Engineer: The target is an Rrf2 family transcriptional regulator from the Patescibacteria group. Its site spans helices and loops rich in basic and hydroxyl-bearing side chains.

The target sequence: MKFSTKTTYGLRAMIKLAKNRGEDSVSLTTIAKDEKISAKYLERLFSKLKKNGLVTAEKGAAGGYRISREADKITVFDIIKSLEGKMTPFHCLDEDGKIYCAVKCDCGVVAVLGKVQAAVNETLKNIKLSELI

The starting minibinder: SEEEDAIIDRQVDMFDDIIDALREQGQFERAEAIIRRKDAFFELGDAEMLAQYPDLLALYEEVMNQ

Predicted complex (target, then binder):
């Protein structure tokens, strides 16, 4: 299992936002400098996070963001799903672990992959953003 | 646009997949070159990013489908 650039950068950005305890927003320029991520790419990531209700944009030229709710109400699963859209790397499984293999596939391998995917998703749903700050 | 954003997203995913495949094949110098290309890609404007799609797709198919 691997984390994409999209997931890794998005998690780092969300952790940075959550650590800003006293401020309502953090500018993309600040996050970009601190995390060594392209400001243009961060803008794309935050567009997805905003669309999925995890962050709120500040009006104005600075373009700052803040988390939309308490860090103990946001899971790592919420963040990754907002960025990746689909939470299964396995072609034969949907997000819920149901089998839709294009080839007749009734083997124990698909059953193993389904259990692994469910365990990964369960783990991510139990990690709160507040645990990472 | 949504279509353009999806293409750029796919390009980032392709960079990640190419790098991983090259490392699995033992092509470490080549993987490092693609990492640098990915970093440079993030500094491009949207039109320039989109223009790279055909070349990146060709590289992806070379590395992934060998």
């Amino acid at each position: 299992m691997k984390f994409s650039t999209k997931t890794t950068y998005g998690l780092r950005a969300m952790i940075k936002l959550a650590k800003n305890r006293g401020e309502d927003s953090v500018s993309l320029t600040t996050i970009a400098k601190d995390e060594k991520i392209s400001a243009k790419y961060l803008e794309r990531l935050f567009s997805k996070l905003k669309k999925n209700g995890l962050v709120t944009a500040e009006k104005g030229a600075a373009g700052g963001y803040r988390i939309s709710r308490e860090a103990d109400k946001i899971t790592v699963f919420d963040i990754i799903k907002s960025l990746e859209g689909k939470m299964t790397p396995f072609h034969c499984l949907d997000e819920d672990g149901k089998i839709y293999c294009a080839v007749k596939c009734d083997c124990g391998v698909v059953a193993v992959l389904g259990k692994v995917q469910a365990a990964v998703n369960e783990t991510l749903k139990n990690i709160k953003l507040s645990e990472l700050i | 646009s949504e279509e353009e954003d999806a293409i750029i997203d796919r390009q980032v995913d392709m960079f990640d997949d190419i790098i991983d495949a090259l490392r699995e094949q033992g092509q470490f110098e080549r993987a490092e070159a693609i990492i640098r290309r990915k970093d440079a890609f993030f500094e491009l404007g949207d039109a320039e990013m989109l223009a790279q799609y055909p070349d990146l797709l060709a590289l992806y198919e070379e590395v992934m489908n060998q």

Analyst: All structures and binding outcomes here are computed estimates, untested by experiment. At the start, acidic residues on binder helices 1 and 3 pair with target lysines and R44, while helix 2 sets F42 against target T5, Y9, S38 and Y41.

Engineer: Is E43→D likely to make the binder stickier?

Analyst: No, predicted binding is about the same, so the starting design remains the current lead. Either acid at this helix 2 position only grazes target S38, which suggests the length difference matters little.

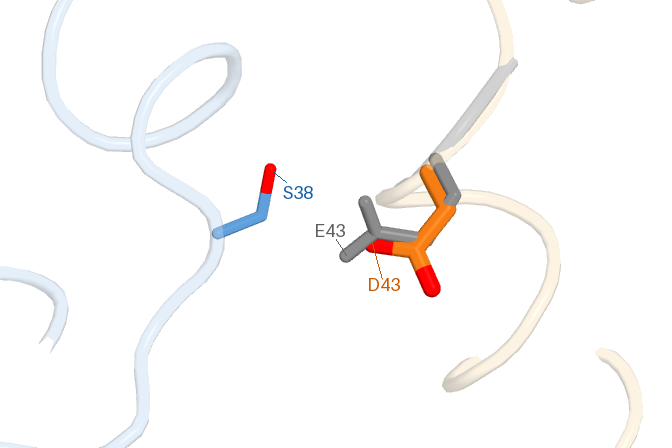
E43→D beside target S38, with the old side chain gray, the new one orange and the target's residues blue. Throughout, dashed lines are the polar contacts of just the one model drawn; the text counts only contacts that most of the models share.

Engineer: If the current lead acquires K38→R, which way does binding move?

Analyst: Upward, the prediction says, and this variant becomes the current lead. On helix 2, lysine hydrogen-bonds to target T5, whereas arginine reaches both T5 and Y9. Its broad guanidinium group probably suits bridging these hydroxyls, outweighing some lost packing elsewhere and the lost salt bridge from binder D13 to target K6.

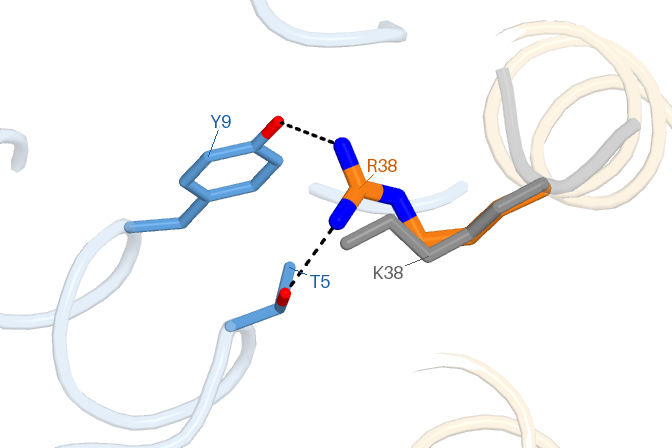
K38→R with target T5 and Y9.

Engineer: Were the binder to carry V12→W, how would it fare?

Analyst: Far worse than the current lead, by prediction. On helix 1, valine just brushes target T5 and Y41. Tryptophan hydrogen-bonds to T5 and presses against target K6, Y41 and L45, but binder R38 loses its bond to T5, and binder F42 its packing with T5 and Y9. The large ring seems to displace more useful contacts.

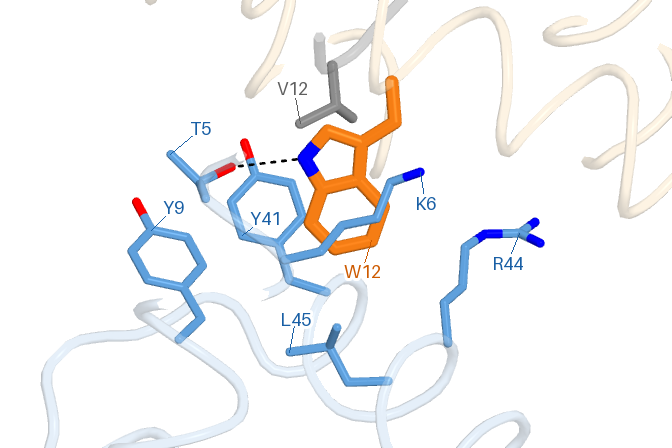
V12→W with target T5, K6, Y9, Y41, R44 and L45.

Engineer: Are D20→S, F42→N and E43→A together likely to make it stickier?

Analyst: No, it is predicted to be much less sticky. In the current lead, D20 forms a salt bridge with target K2, F42 lies against target T5, Y9 and Y41, and E43 hydrogen-bonds to target S38. The variant has no reliable placement, and no single substitution can take the blame.

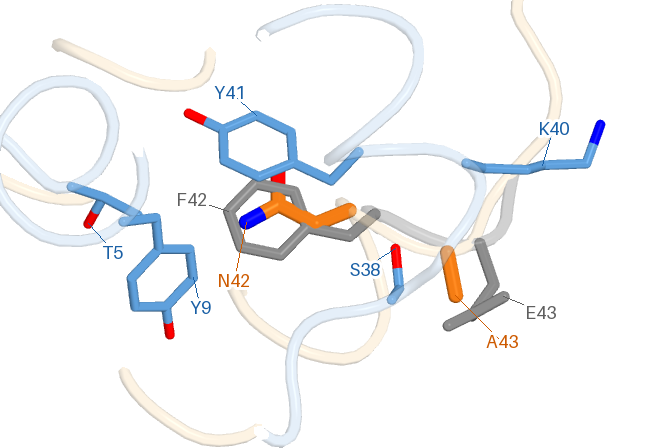
F42→N and E43→A with target T5, Y9, S38, K40 and Y41.

Engineer: Where would binding go with D16→E, R38→K and F42→Y?

Analyst: Sharply downward in the model. On helix 1, D16 hydrogen-bonds to the backbone and side chain of target T5, while the longer glutamate only skims T5 and Y9. Binder K38 finds no stable partner, and Y42 rests against target S38 and Y41 but no longer T5 or Y9. The combination apparently loosens the hold around T5.

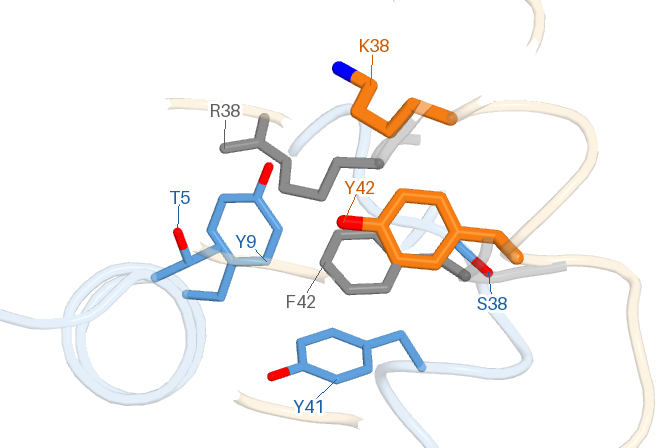
F42→Y and R38→K with target T5, Y9, S38 and Y41.

Engineer: How would F42→S alone compare with the current lead?

Analyst: It is expected to bind far worse. Phenylalanine covers target T5, Y9 and Y41, and with serine no dependable bound arrangement emerges. A small polar group presumably cannot replace that hydrophobic surface.

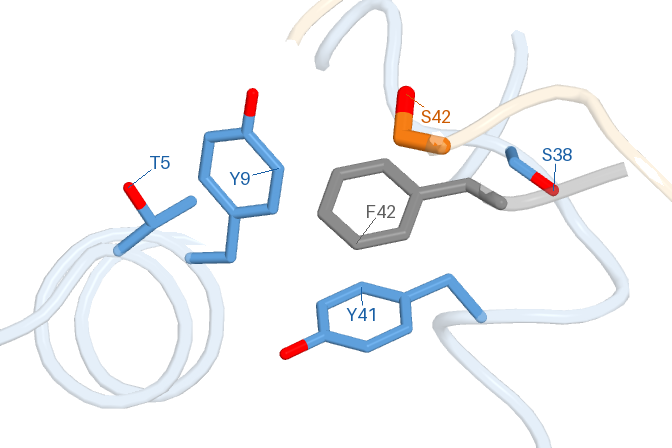
F42→S with target T5, Y9, S38 and Y41.

Engineer: Would E2→R, D13→I and F42→R make the binder stickier?

Analyst: No, far less sticky, as computed. On helix 1, E2 pairs with target K51 and D13 lightly touches target S4. The variant's placement is uncertain. Losing the F42 ring and adding positive charge against a basic site could both contribute.

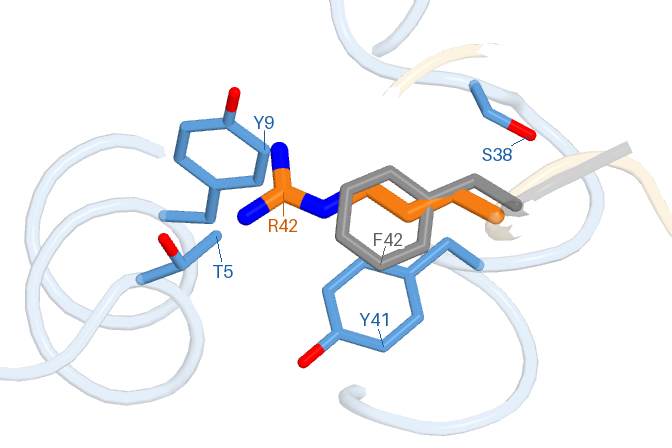
F42→R, overlaid on the earlier design's pose, with target T5, Y9, S38 and Y41.

Engineer: Suppose the current lead takes R38→V. Which way does binding go?

Analyst: Steeply downward, by prediction. Arginine hydrogen-bonds to target T5 and Y9, which valine's short, nonpolar side chain cannot do. That may be why the variant finds no convincing fit.

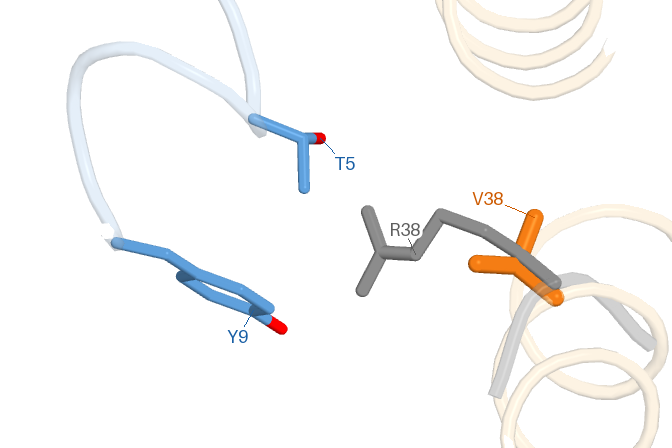
R38→V with target T5 and Y9.

Engineer: How would a binder with D39→E fare?

Analyst: Better, the model indicates, so it becomes the current lead. Aspartate at this helix 2 position hardly reaches target Y9, while glutamate hydrogen-bonds to it and lies against it. One extra methylene seems to supply the reach without changing the charge.

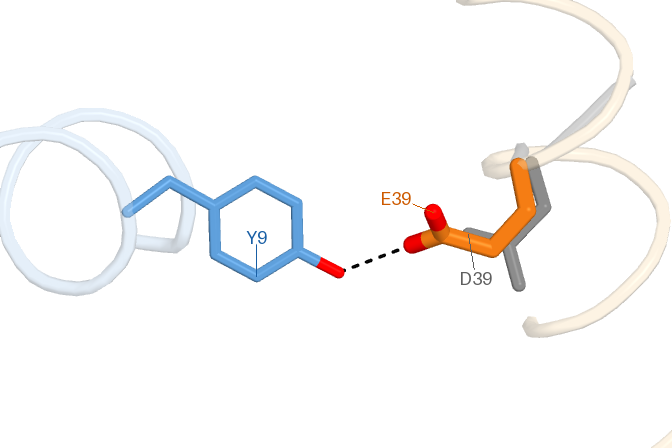
D39→E with target Y9.

Engineer: Is a variant with E2→R, D13→S and D16→E likely to be stickier?

Analyst: No, it is predicted to be far less sticky. In the current lead, E2 and D13 only graze target K51 and S4, respectively, whereas D16 hydrogen-bonds to target T5. Disturbing D16 is a plausible cause, but that substitution is not isolated, and the new contacts cannot be assigned reliably.

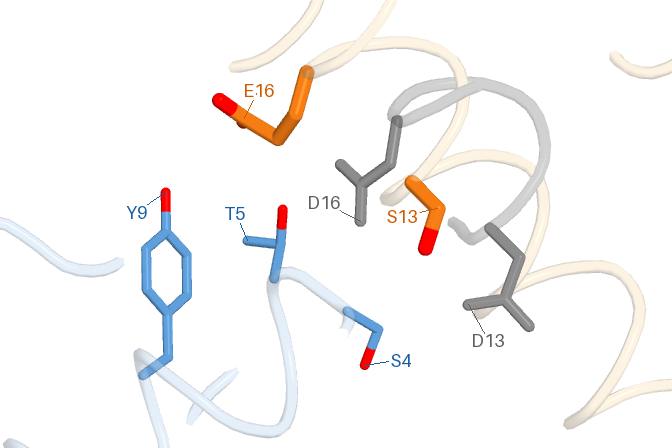
D16→E and D13→S with target S4, T5 and Y9.

Engineer: In which direction would E43→L move binding?

Analyst: Far downward, as modelled. Glutamate rests against target S38, and the leucine variant has no well-defined position on the target. That modest contact hardly explains the drop. Since aspartate is tolerated, negative charge near the basic site may be what counts.

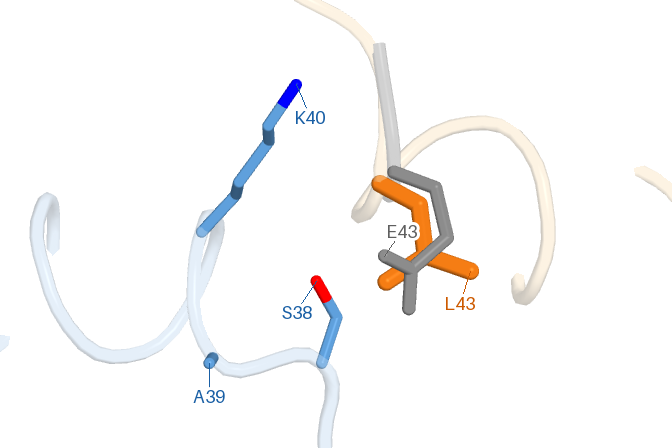
E43→L, overlaid on the earlier design's pose, with target S38, A39 and K40.

Engineer: Were the binder to carry V12→F, how would it compare?

Analyst: Predicted binding is much worse. Phenylalanine packs against target Y41, which valine only brushes, but binder R38 loses its packing with target T5, and binder E39 loses its hold on target Y9. As with tryptophan, bulk here appears to cost helix 2 its contacts.

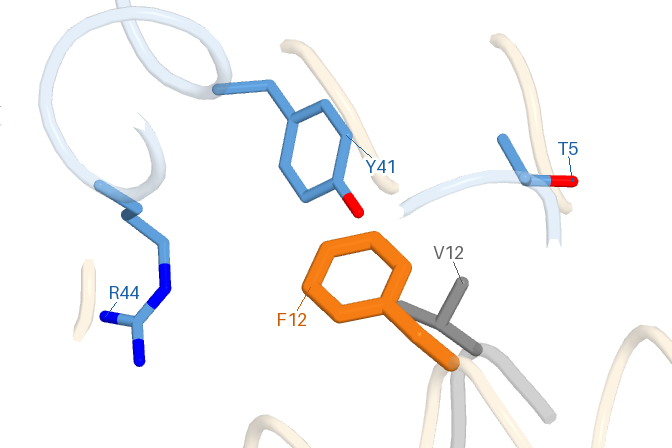
V12→F with target T5, Y41 and R44.

Engineer: Is E43→K likely to add stickiness?

Analyst: No, a large loss is expected. Glutamate lies against target S38, while the lysine variant cannot be placed with confidence. Repulsion from nearby target K40 is possible, and fits the apparent preference for an acid here.

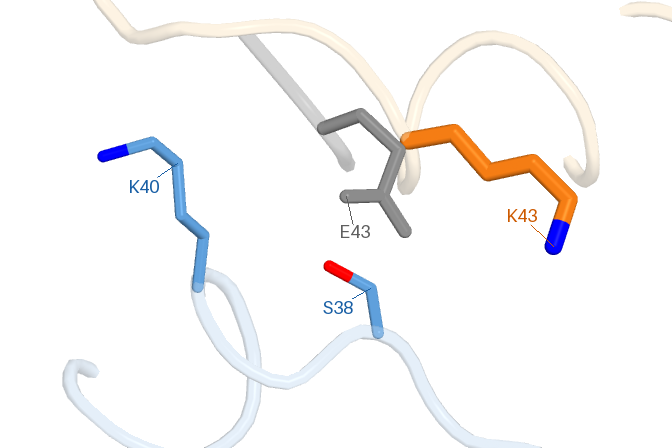
E43→K with target S38 and K40.

Engineer: If the current lead acquires R38→E, where does binding head?

Analyst: Sharply downward in the prediction. Arginine hydrogen-bonds to and leans on target T5, which glutamate scarcely touches. Binder E39 also loses target Y9, and the salt bridge to target K6 shifts from binder D9 to D13. Arginine's reach and hydrogen-bond donors may help organize this whole patch.

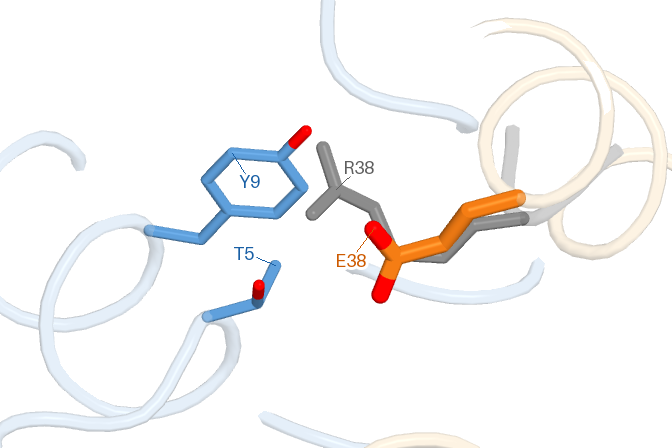
R38→E with target T5 and Y9.

Engineer: How would the binder fare with D13→N, F42→L and D46→E?

Analyst: Better, by prediction, and all three pass into the current lead. Binder N13 grazes target S4 as aspartate does, and E46 on helix 3 keeps the salt bridge to target R44. Leucine gives up target T5 but retains the packing with Y9 and Y41 and the backbone hydrogen bond to S38. Meanwhile, binder V12 settles against T5 and binder R38 regains its bond to Y9. An aromatic ring therefore seems unnecessary at 42, though no one substitution can be credited with the gain.

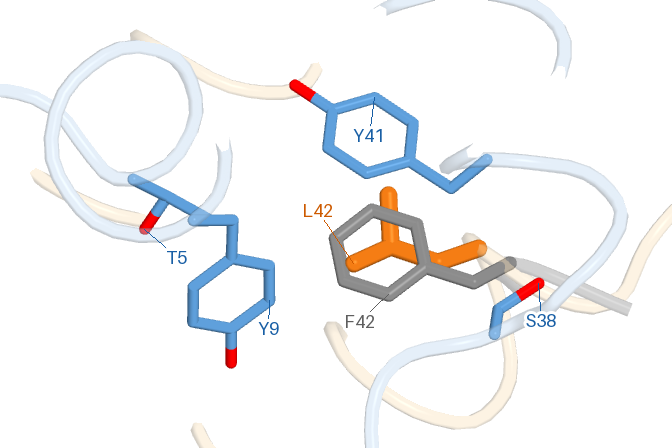
F42→L with target T5, Y9, S38 and Y41.

Engineer: Would D9→N make it stickier?

Analyst: No, much less sticky, as computed. On helix 1, aspartate forms salt bridges with target K6 and K48. Asparagine hardly engages either, and binder I8 loses its packing against target R44. The two side chains are similar in size, which points to the missing charge.

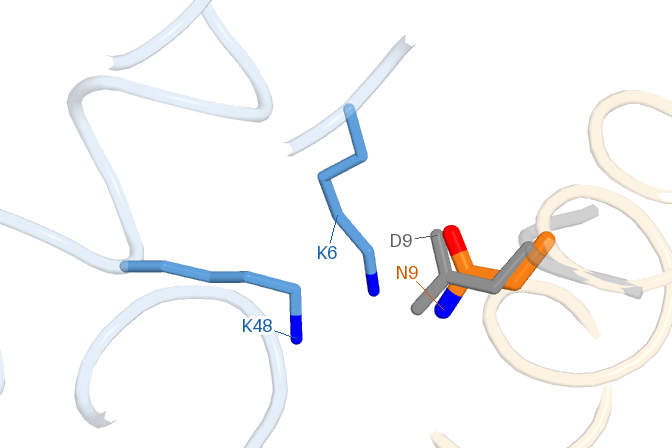
D9→N with target K6 and K48.

Engineer: Which way would binding move with D16→Q?

Analyst: A long way down, the model suggests. Aspartate's hydrogen bonds to target T5 give way to glancing contact with K2 and T5. Binder R38 also loses T5, and binder D9 its bridge to target K48, although binder E43 gains a bond to target S38. A short carboxylate probably fits T5 more precisely than a longer side chain.

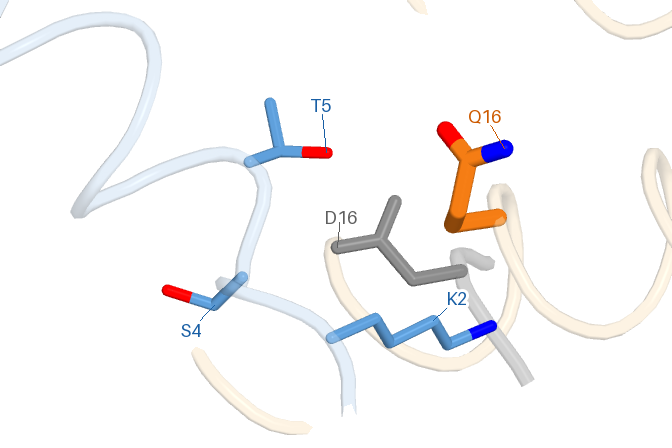
D16→Q with target K2, S4 and T5.

Engineer: Were the binder to carry L42→V, how would it fare?

Analyst: Far worse than the current lead, by prediction. Leucine packs against target Y9 and Y41, while the valine variant has no trustworthy placement. Valine is hydrophobic too, but shorter and branched nearer the backbone, so reach and shape seem to matter.

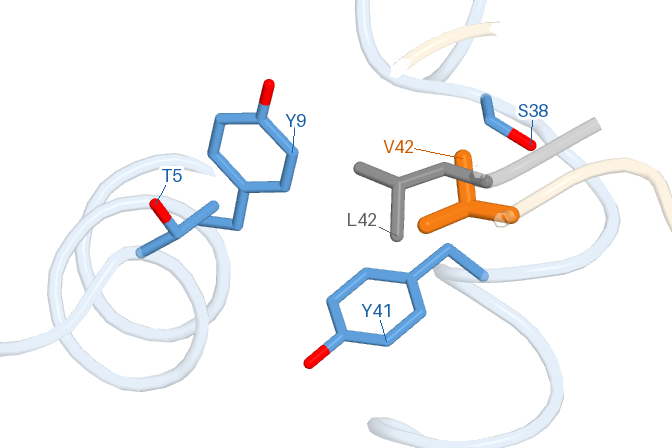
L42→V with target T5, Y9, S38 and Y41.

Engineer: Which design is best overall?

Analyst: The one carrying D13→N, K38→R, D39→E, F42→L and D46→E. It is predicted to bind far better than the start, with a confidently modelled interface.

Its sequence: SEEEDAIIDRQVNMFDDIIDALREQGQFERAEAIIRRREAFLELGEAEMLAQYPDLLALYEEVMNQ

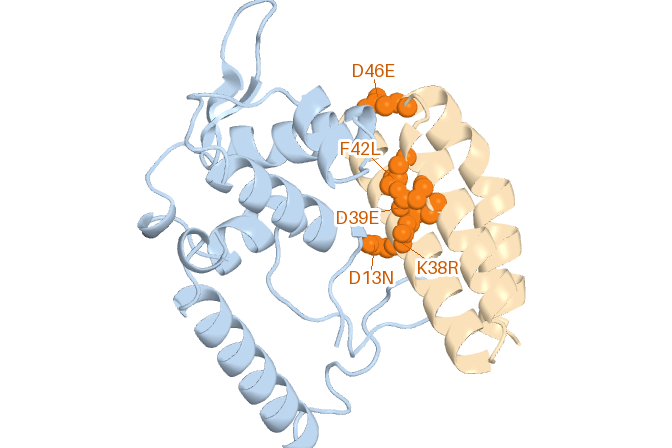
The whole final complex, with the target pale blue, the binder pale orange and the side chains that differ from the start as orange spheres.

Engineer: What does this target want from a binder?

Analyst: The predictions favor a close fit around target T5, Y9 and Y41. On the binder, that means aspartate at 16 to hydrogen-bond to T5, arginine at 38 to bridge T5 and Y9, and glutamate at 39 to reach Y9. Position 42 needs a sizeable hydrophobic side chain, leucine or phenylalanine, against the tyrosines, while 12 does better as a compact valine.

Around that center, they favor binder acids facing the target's positive charges: D9 with K6 and K48, D5 with R44 and K48, D20 with K2, and E46 with R44, plus an acid at binder position 43. They argue against aromatic bulk at 12, serine or valine at 42, a longer side chain at 16, replacing the arginine at 38, and removing the negative charge at 9 or 43.